Side-chain replacements in a minibinder against TsaE

The target is TsaE, a tRNA threonylcarbamoyladenosine biosynthesis protein from Treponema pallidum. Its site combines a helix, neighbouring strands and loops, with hydrophobic side chains bordered by charged ones. A 77-residue minibinder meets this surface with its first two helices.

Target sequence: MRCVSRSAQDTARWGTVVGRLLEEGSVVVLQGALAAGKTCFVKGLALGLGIQEEITSPTFTLLAVYHGRLTLYHMDVYRLASLEDFFDIGAQECVYGTGVCVIEWGERVASELPEYTVTISLRVLADGNREITVA

Starting binder: PSPETRFAIRQFKRYKKVMEEIAEEVTDQNLENLEFVLEVAKRFLKFVKKLDPALYEYQARELNKVFEEFLRRYYAR

Structure prediction before any mutation:
Amino acid sequence: MRCVSRSAQDTARWGTVVGRLLEEGSVVVLQGALAAGKTCFVKGLALGLGIQEEITSPTFTLLAVYHGRLTLYHMDVYRLASLEDFFDIGAQECVYGTGVCVIEWGERVASELPEYTVTISLRVLADGNREITVA
Amino acid sequence: PSPETRFAIRQFKRYKKVMEEIAEEVTDQNLENLEFVLEVAKRFLKFVKKLDPALYEYQARELNKVFEEFLRRYYAR
Repeated sequence: MRCVSRSAQDTARWGTVVGRLLEEGSVVVLQGALAAGKTCFVKGLALGLGIQEEITSPTFTLLAVYHGRLTLYHMDVYRLASLEDFFDIGAQECVYGTGVCVIEWGERVASELPEYTVTISLRVLADGNREITVA
Repeated sequence: PSPETRFAIRQFKRYKKVMEEIAEEVTDQNLENLEFVLEVAKRFLKFVKKLDPALYEYQARELNKVFEEFLRRYYAR
């Protein structure tokens, strides 16, 4: 599946639709280059979960936790040094718990994720729009 | 049923509910939303193909029905 986002609001809208779908135990990987719109997508996703707090990527802390219809475990593993660090922040409990996980740069830890993980890819197109694909 | 099967059923129920909510208002935006949601939902349910192929076929068929009913209303307006 492939769709084109024409604005940050559009990217957030796609995120909101995904956030409305999420059920306990869902795991989502977001991949794409820096500035491709991953955090914008997560802001929309959080809105779909009814989260009122402002979303920021936990680039240095690796994990941020928010509460809405479900608990959102928002991870950014771009700076992850090792899989040991992934486990040390309690990622396994997040992935296999009753909340939902959204992992920016999550392809870096793909081996540690369940088979039912869904990957959403954002790519910047030549015209400046974004391509969103689901895998 | 196994824990994996219970998870699949919870996902399906959530996805169908959300699709039905989107489908309540027949608009161009909701056509786009529903196309995207249908594909995302099927991708989330993809693991069910290995777990229980008959269950997957049922779930996918039920979600397709929601979309097809919306399309009939969309083109009839």

All structures and outcomes here are computed rather than measured, with each replacement judged by how a model rates the predicted interface. Every candidate is made from, and compared with, the best design so far, called the incumbent. Replacements are always in the binder.

1. What does Arg43→Ala do in helix 2? Prediction: affinity is about the same, and the starting design remains the incumbent. Arginine lies against target Val118, Val134 and Ala135, whereas alanine reaches only Val118. The long side chain seems to bring little net benefit.

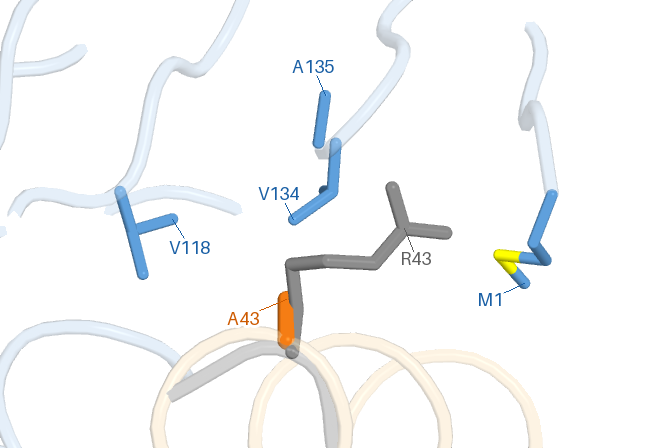
Arg43→Ala near target Val118, Val134 and Ala135, with the old side chain gray, the new one orange and target residues blue. Each close-up shows one of several predicted models, with close polar atoms joined by dashes; only those that persist from model to model count as bonds in the text.

2. How does Phe44→Tyr, also in helix 2, fare? Prediction: the candidate scores above the incumbent and replaces it. Phenylalanine touches target Leu22, Val28 and Val118, yet tyrosine finds no stable partner, so local contacts do not explain the gain. New hydrogen bonds from helix 1 may contribute: binder Arg10 reaches the backbone of target Glu24, and binder Gln11 reaches target Ser26 and the Leu21 backbone.

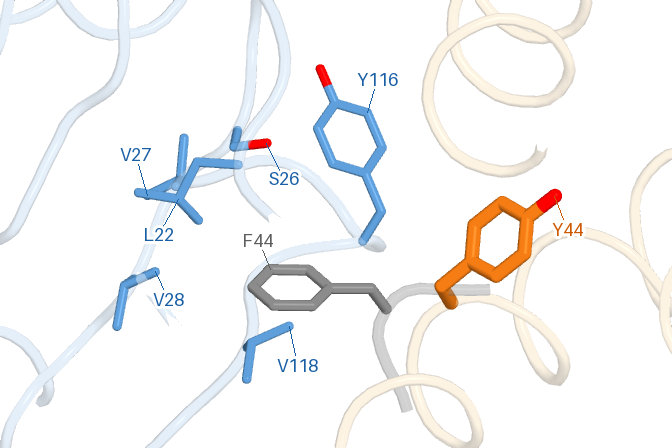
Phe44→Tyr with target Leu22, Val28, Tyr116 and Val118.

3. What follows from Glu21→Tyr in helix 1? Prediction: the replacement is tolerated, and the incumbent stays. Glutamate forms a salt bridge with target Arg20, while tyrosine makes no lasting contact. Either that bridge matters little, or a new one between binder Arg10 and target Glu24 compensates.

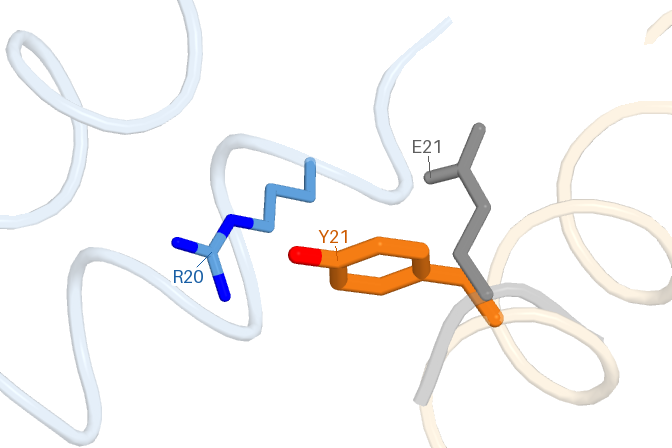
Glu21→Tyr beside target Arg20.

4. What does Arg43→Ala do with binder Tyr44 in place? Prediction: affinity is slightly higher, and alanine is carried forward. In this background arginine hydrogen-bonds to the backbone of target Glu115 and Thr117. Alanine gives up those bonds but still rests on target Val118 and Ala135, perhaps sparing the cost of confining a flexible, charged side chain. Comparison with candidate 1 suggests that a replacement's value depends on its neighbours.

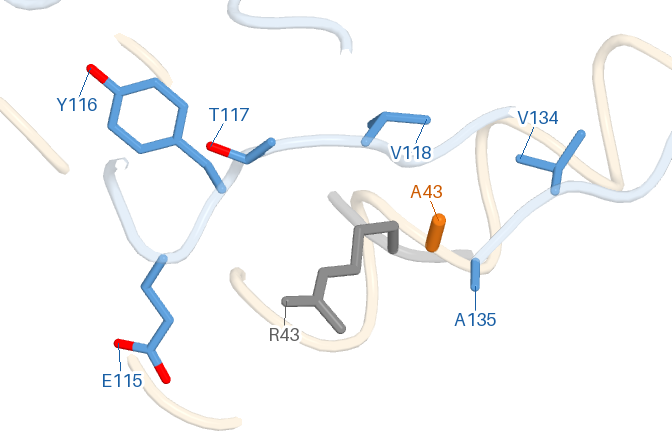
Arg43→Ala with target Glu115, Thr117, Val118 and Ala135.

5. What happens when Phe7→Met in helix 1 joins Glu35→Lys and Glu39→Met in helix 2? Prediction: the set is slightly advantageous, and all three enter the incumbent. Binder Met7 keeps target Tyr116 but loses Gly25 and Ser26, and binder Lys35 only grazes target Met1, where glutamate had packed. Binder Met39 drops a hydrogen bond to the target Met1 backbone and spreads across target Met1, Arg2 and Val134, while binder Tyr44 settles against target Tyr116 and Val118. Added nonpolar packing may help, but no single replacement can be credited.

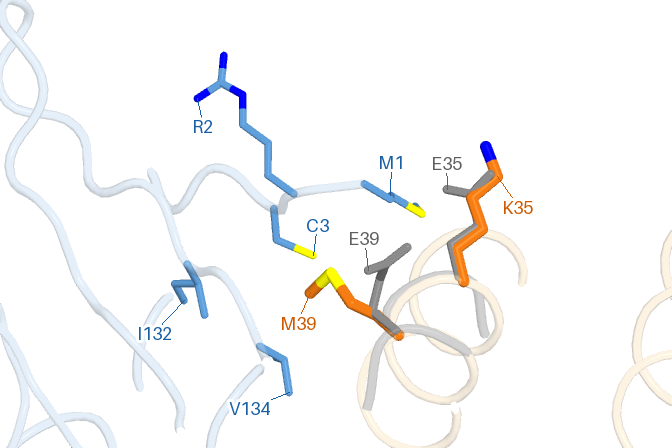
Glu39→Met and Glu35→Lys near target Met1, Arg2 and Val134.

6. How do Met7→Phe, Arg14→Tyr and Ile22→Asp act together in helix 1? Prediction: affinity is far lower, and the set is discarded. Binder Phe7 regains target Gly25 and Ser26, and binder Asp22 forms a salt bridge with target Arg20, which isoleucine hardly reached. At binder position 14, tyrosine exchanges arginine's hydrogen bond to the target Arg20 backbone for one to target Arg69. Binder Tyr44 also loses its packing. The ring at 14 or aspartate's poor helix propensity could be responsible, but neither is tested alone.

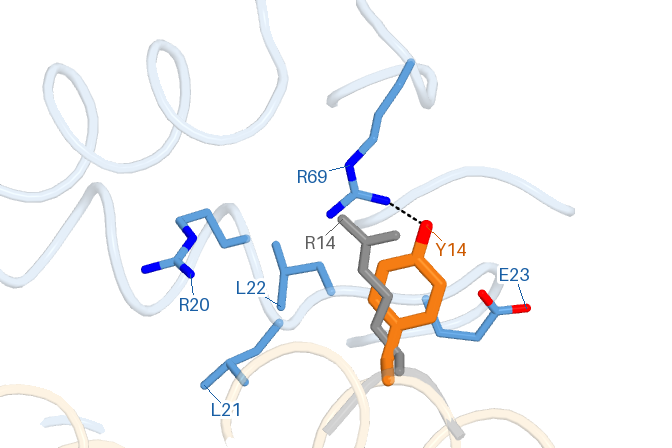
Arg14→Tyr among target Arg20, Leu21, Leu22 and Arg69.

7. What is the effect of Val18→Glu in helix 1? Prediction: the candidate scores level with the incumbent and is not adopted. Glutamate preserves valine's contacts with target Arg20 and Leu21 and adds a salt bridge to that arginine. Meanwhile, binder Arg14 loses its hydrogen bond to the same arginine's backbone, which may cancel the benefit.

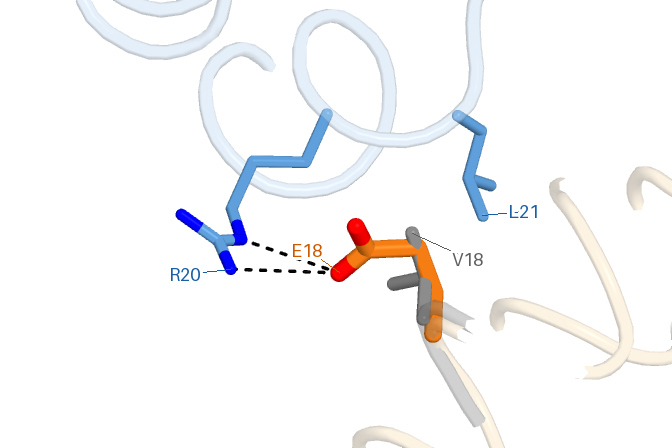
Val18→Glu beside target Arg20 and Leu21.

8. Does Lys35→Gln in helix 2 make a difference? Prediction: affinity is essentially unchanged, so lysine stays. Both side chains merely brush target Met1, suggesting that a positive charge is not needed at this peripheral position.

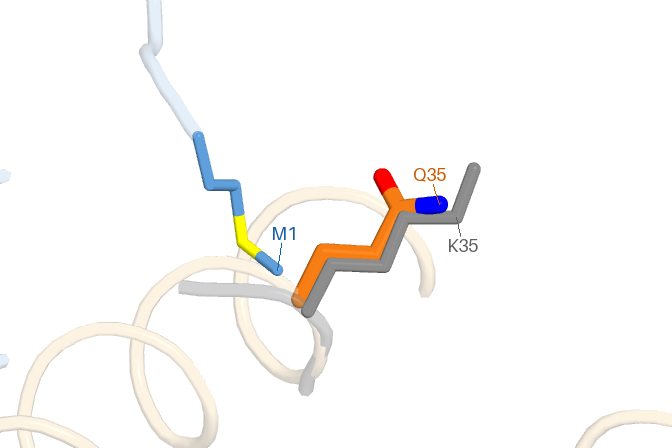
Lys35→Gln near target Met1.

9. How does helix 2 respond to Phe36→Leu? Prediction: the replacement is tolerated, without displacing the incumbent. Phenylalanine sits in a hydrophobic patch formed by target Cys3, Trp14, Val17 and Val18. Leucine retains all of these except the cysteine, so a smaller nonpolar side chain appears sufficient.

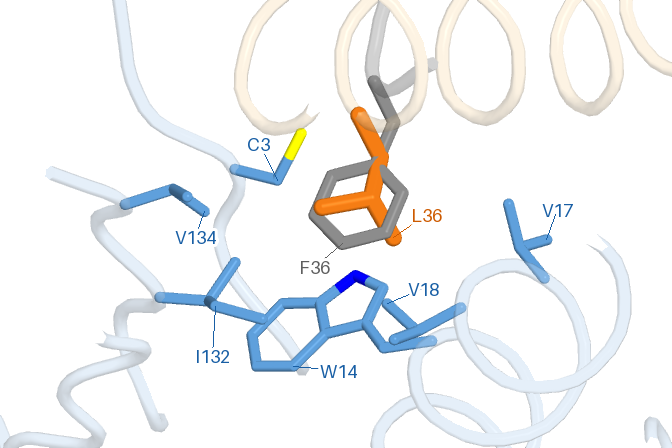
Phe36→Leu with target Cys3, Trp14, Val17 and Val18.

10. What about Phe36→Ile at the same position? Prediction: this candidate scores about even with the incumbent, which keeps phenylalanine. Isoleucine holds on to target Cys3, Trp14 and Val17 and trades target Val18 for Ile132. The patch seems to accept several hydrophobic shapes, with no need for an aromatic ring.

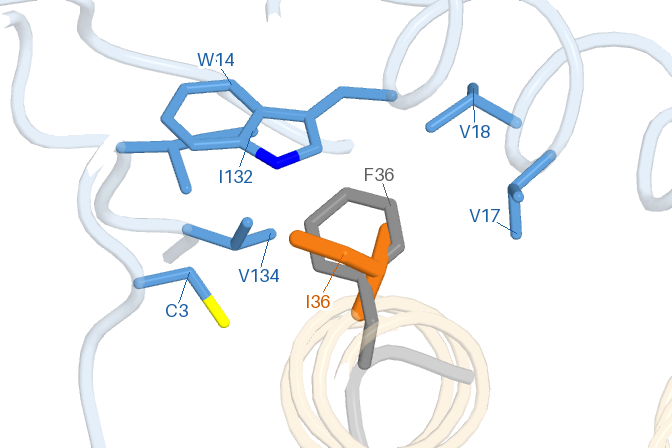
Phe36→Ile with target Cys3, Trp14, Val17, Val18 and Ile132.

11. What does Met7→Phe do alone? Prediction: affinity hardly moves, and methionine is retained. The ring adds target Gly25 and Ser26 to the existing Tyr116 contact, while binder Tyr44 comes away from target Tyr116 and Val118. The same shifts occur in candidate 6, so its large drop probably involves the other two replacements.

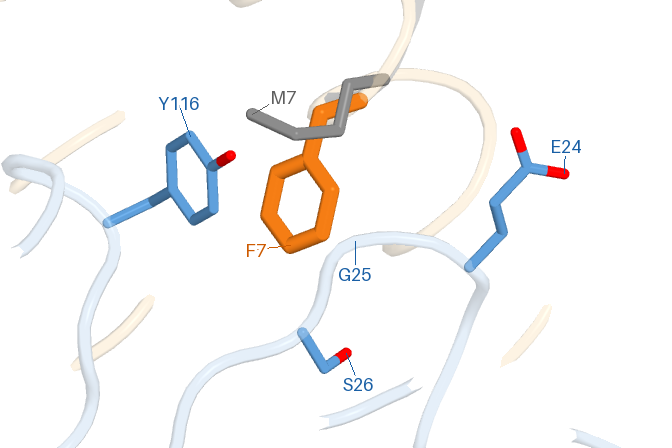
Met7→Phe near target Gly25, Ser26 and Tyr116.

12. What comes of combining Arg10→Glu in helix 1 with Lys35→Trp and Met39→Lys? Prediction: the trio is tolerated but not carried forward. Binder position 10 only skims target Glu23 with either charge. Binder Trp35 lies against target Met1 and hydrogen-bonds to its backbone, while binder Lys39 keeps target Val134 and swaps Met1 and Arg2 for Cys3. Contacts around the target's N-terminus apparently can be rearranged at little net cost.

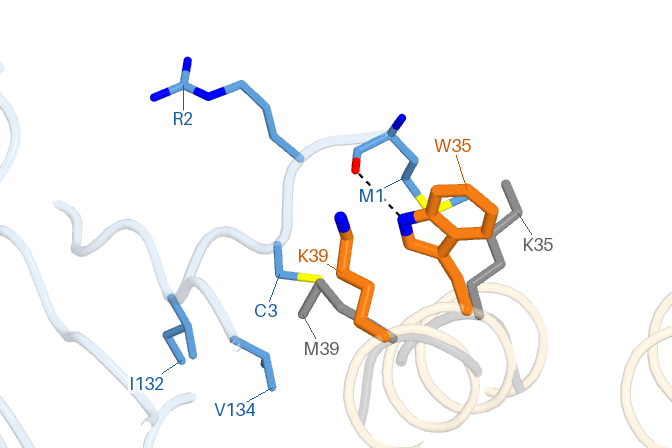
Met39→Lys and Lys35→Trp near target Met1, Cys3 and Val134.

13. How does Arg14→Gln compare? Prediction: affinity is about equal, and the incumbent stands. Glutamine preserves the hydrogen bond to the target Arg20 backbone and the packing against target Leu21 and Glu23. It also removes a positive charge from beside target Arg69, but any relief from repulsion may be offset by losing contact with that residue.

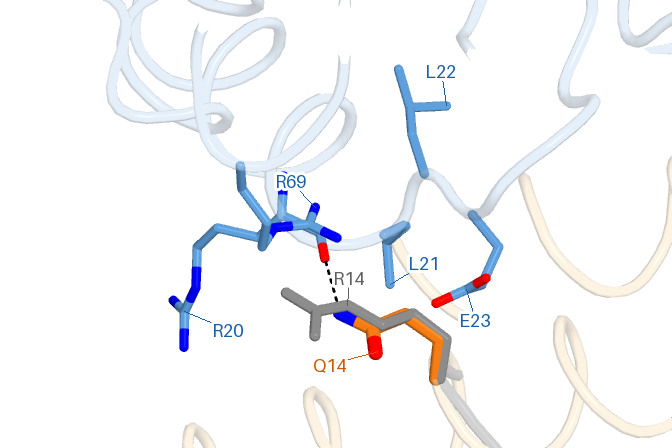
Arg14→Gln among target Arg20, Leu21, Glu23 and Arg69.

14. Where do Arg14→Trp, Glu32→Leu and Ala43→Trp leave the design? Prediction: the combination is severely damaging and is dropped. Binder Trp14 hydrogen-bonds to the backbone of target Leu21 and Leu22 as well as Arg20. In helix 2, binder Leu32 packs against the target's own Trp14, which glutamate scarcely met, and binder Trp43 adds target Val118 and a bond to the Thr117 backbone. However, binder Phe36, Met39 and Tyr44 lose target Val17, Met1 and Val118, respectively. The added bulk may disturb how the helices sit, though the cause is not isolated.

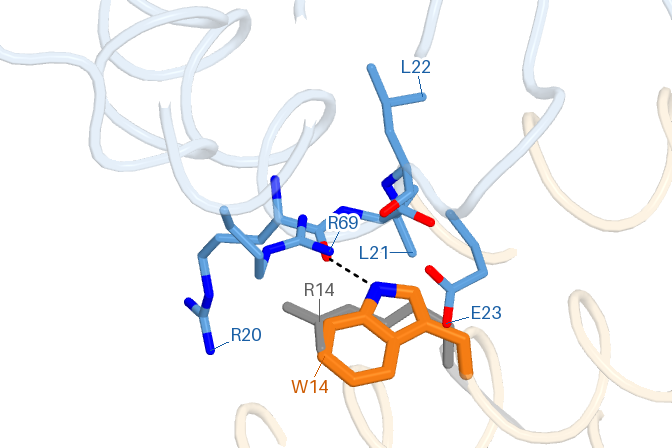
Arg14→Trp among target Arg20, Leu21, Leu22 and Arg69.

15. What results from Arg14→Gln with Gln29→Glu and Val37→Ala in helix 2? Prediction: the candidate scores on a par with the incumbent, which is kept. Binder Gln14 again holds the target Arg20 backbone, and binder Glu29 makes fuller contact with target Arg13 than glutamine did. Binder Ala37 still reaches target Leu21, which may be why trimming the valine shows no evident cost in this combination.

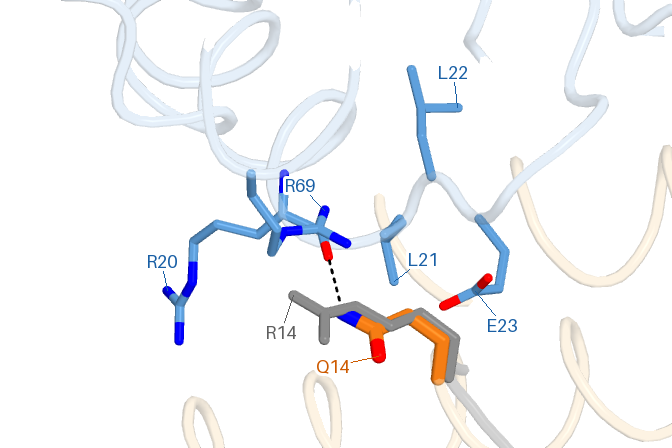
Arg14→Gln with target Arg20, Leu21 and Arg69.

16. How do Met7→Leu, Gln29→Glu and Phe36→Leu perform together? Prediction: affinity is much the same, and none is adopted. Binder Leu7 takes over methionine's contact with target Tyr116, and binder Leu36 covers target Trp14, Val17 and Val18 but not Cys3. Binder Glu29 and Glu32 both gain salt bridges to target Arg13. Such pairs may add little at an interface's edge, where water competes for the charges.

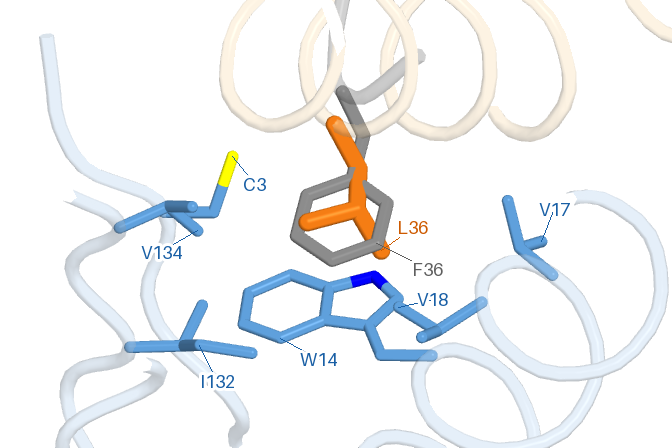
Phe36→Leu beside target Cys3, Trp14, Val17 and Val18.

The best design overall is candidate 5, carrying Phe7→Met, Glu35→Lys, Glu39→Met, Arg43→Ala and Phe44→Tyr. Its predicted affinity is far higher than that of the start, and its interface is modelled with confidence.

Final binder: PSPETRMAIRQFKRYKKVMEEIAEEVTDQNLENLKFVLMVAKAYLKFVKKLDPALYEYQARELNKVFEEFLRRYYAR

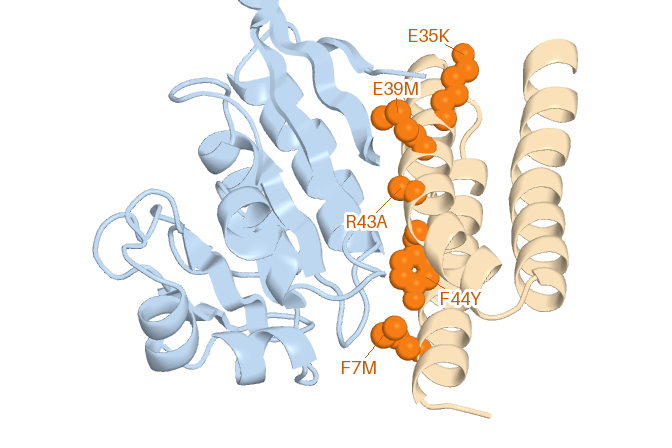
The whole final complex, with the target pale blue, the binder pale orange and side chains that differ from the start as orange spheres.

What does TsaE want from a binder? The predictions favor a largely nonpolar face on helix 2. Binder position 36 covers the patch around target Trp14 and Val17, where phenylalanine, leucine and isoleucine serve about equally. Binder Val37, Met39 and Val40 together cover target Leu21, Val134 and the N-terminus. Tyrosine is preferred to phenylalanine at binder position 44, near target Tyr116 and Val118, and with it alanine is slightly preferred to arginine at 43. Binder Phe47 and Lys50 complete this face, the lysine pairing with target Glu115.

On helix 1, the favored designs place a hydrophobic residue at position 7 against target Tyr116, use binder Gln11 for hydrogen bonds, and set binder Tyr15 against target Leu21. Arginine or glutamine at binder position 14 can bond to the target Arg20 backbone. Extra salt bridges at the rim bring no clear predicted gain. The combinations to avoid are those that join an aromatic residue at binder position 14 with Asp22, or with Leu32 and Trp43: both score far below the incumbent despite their new contacts, although the blame cannot be assigned to one replacement.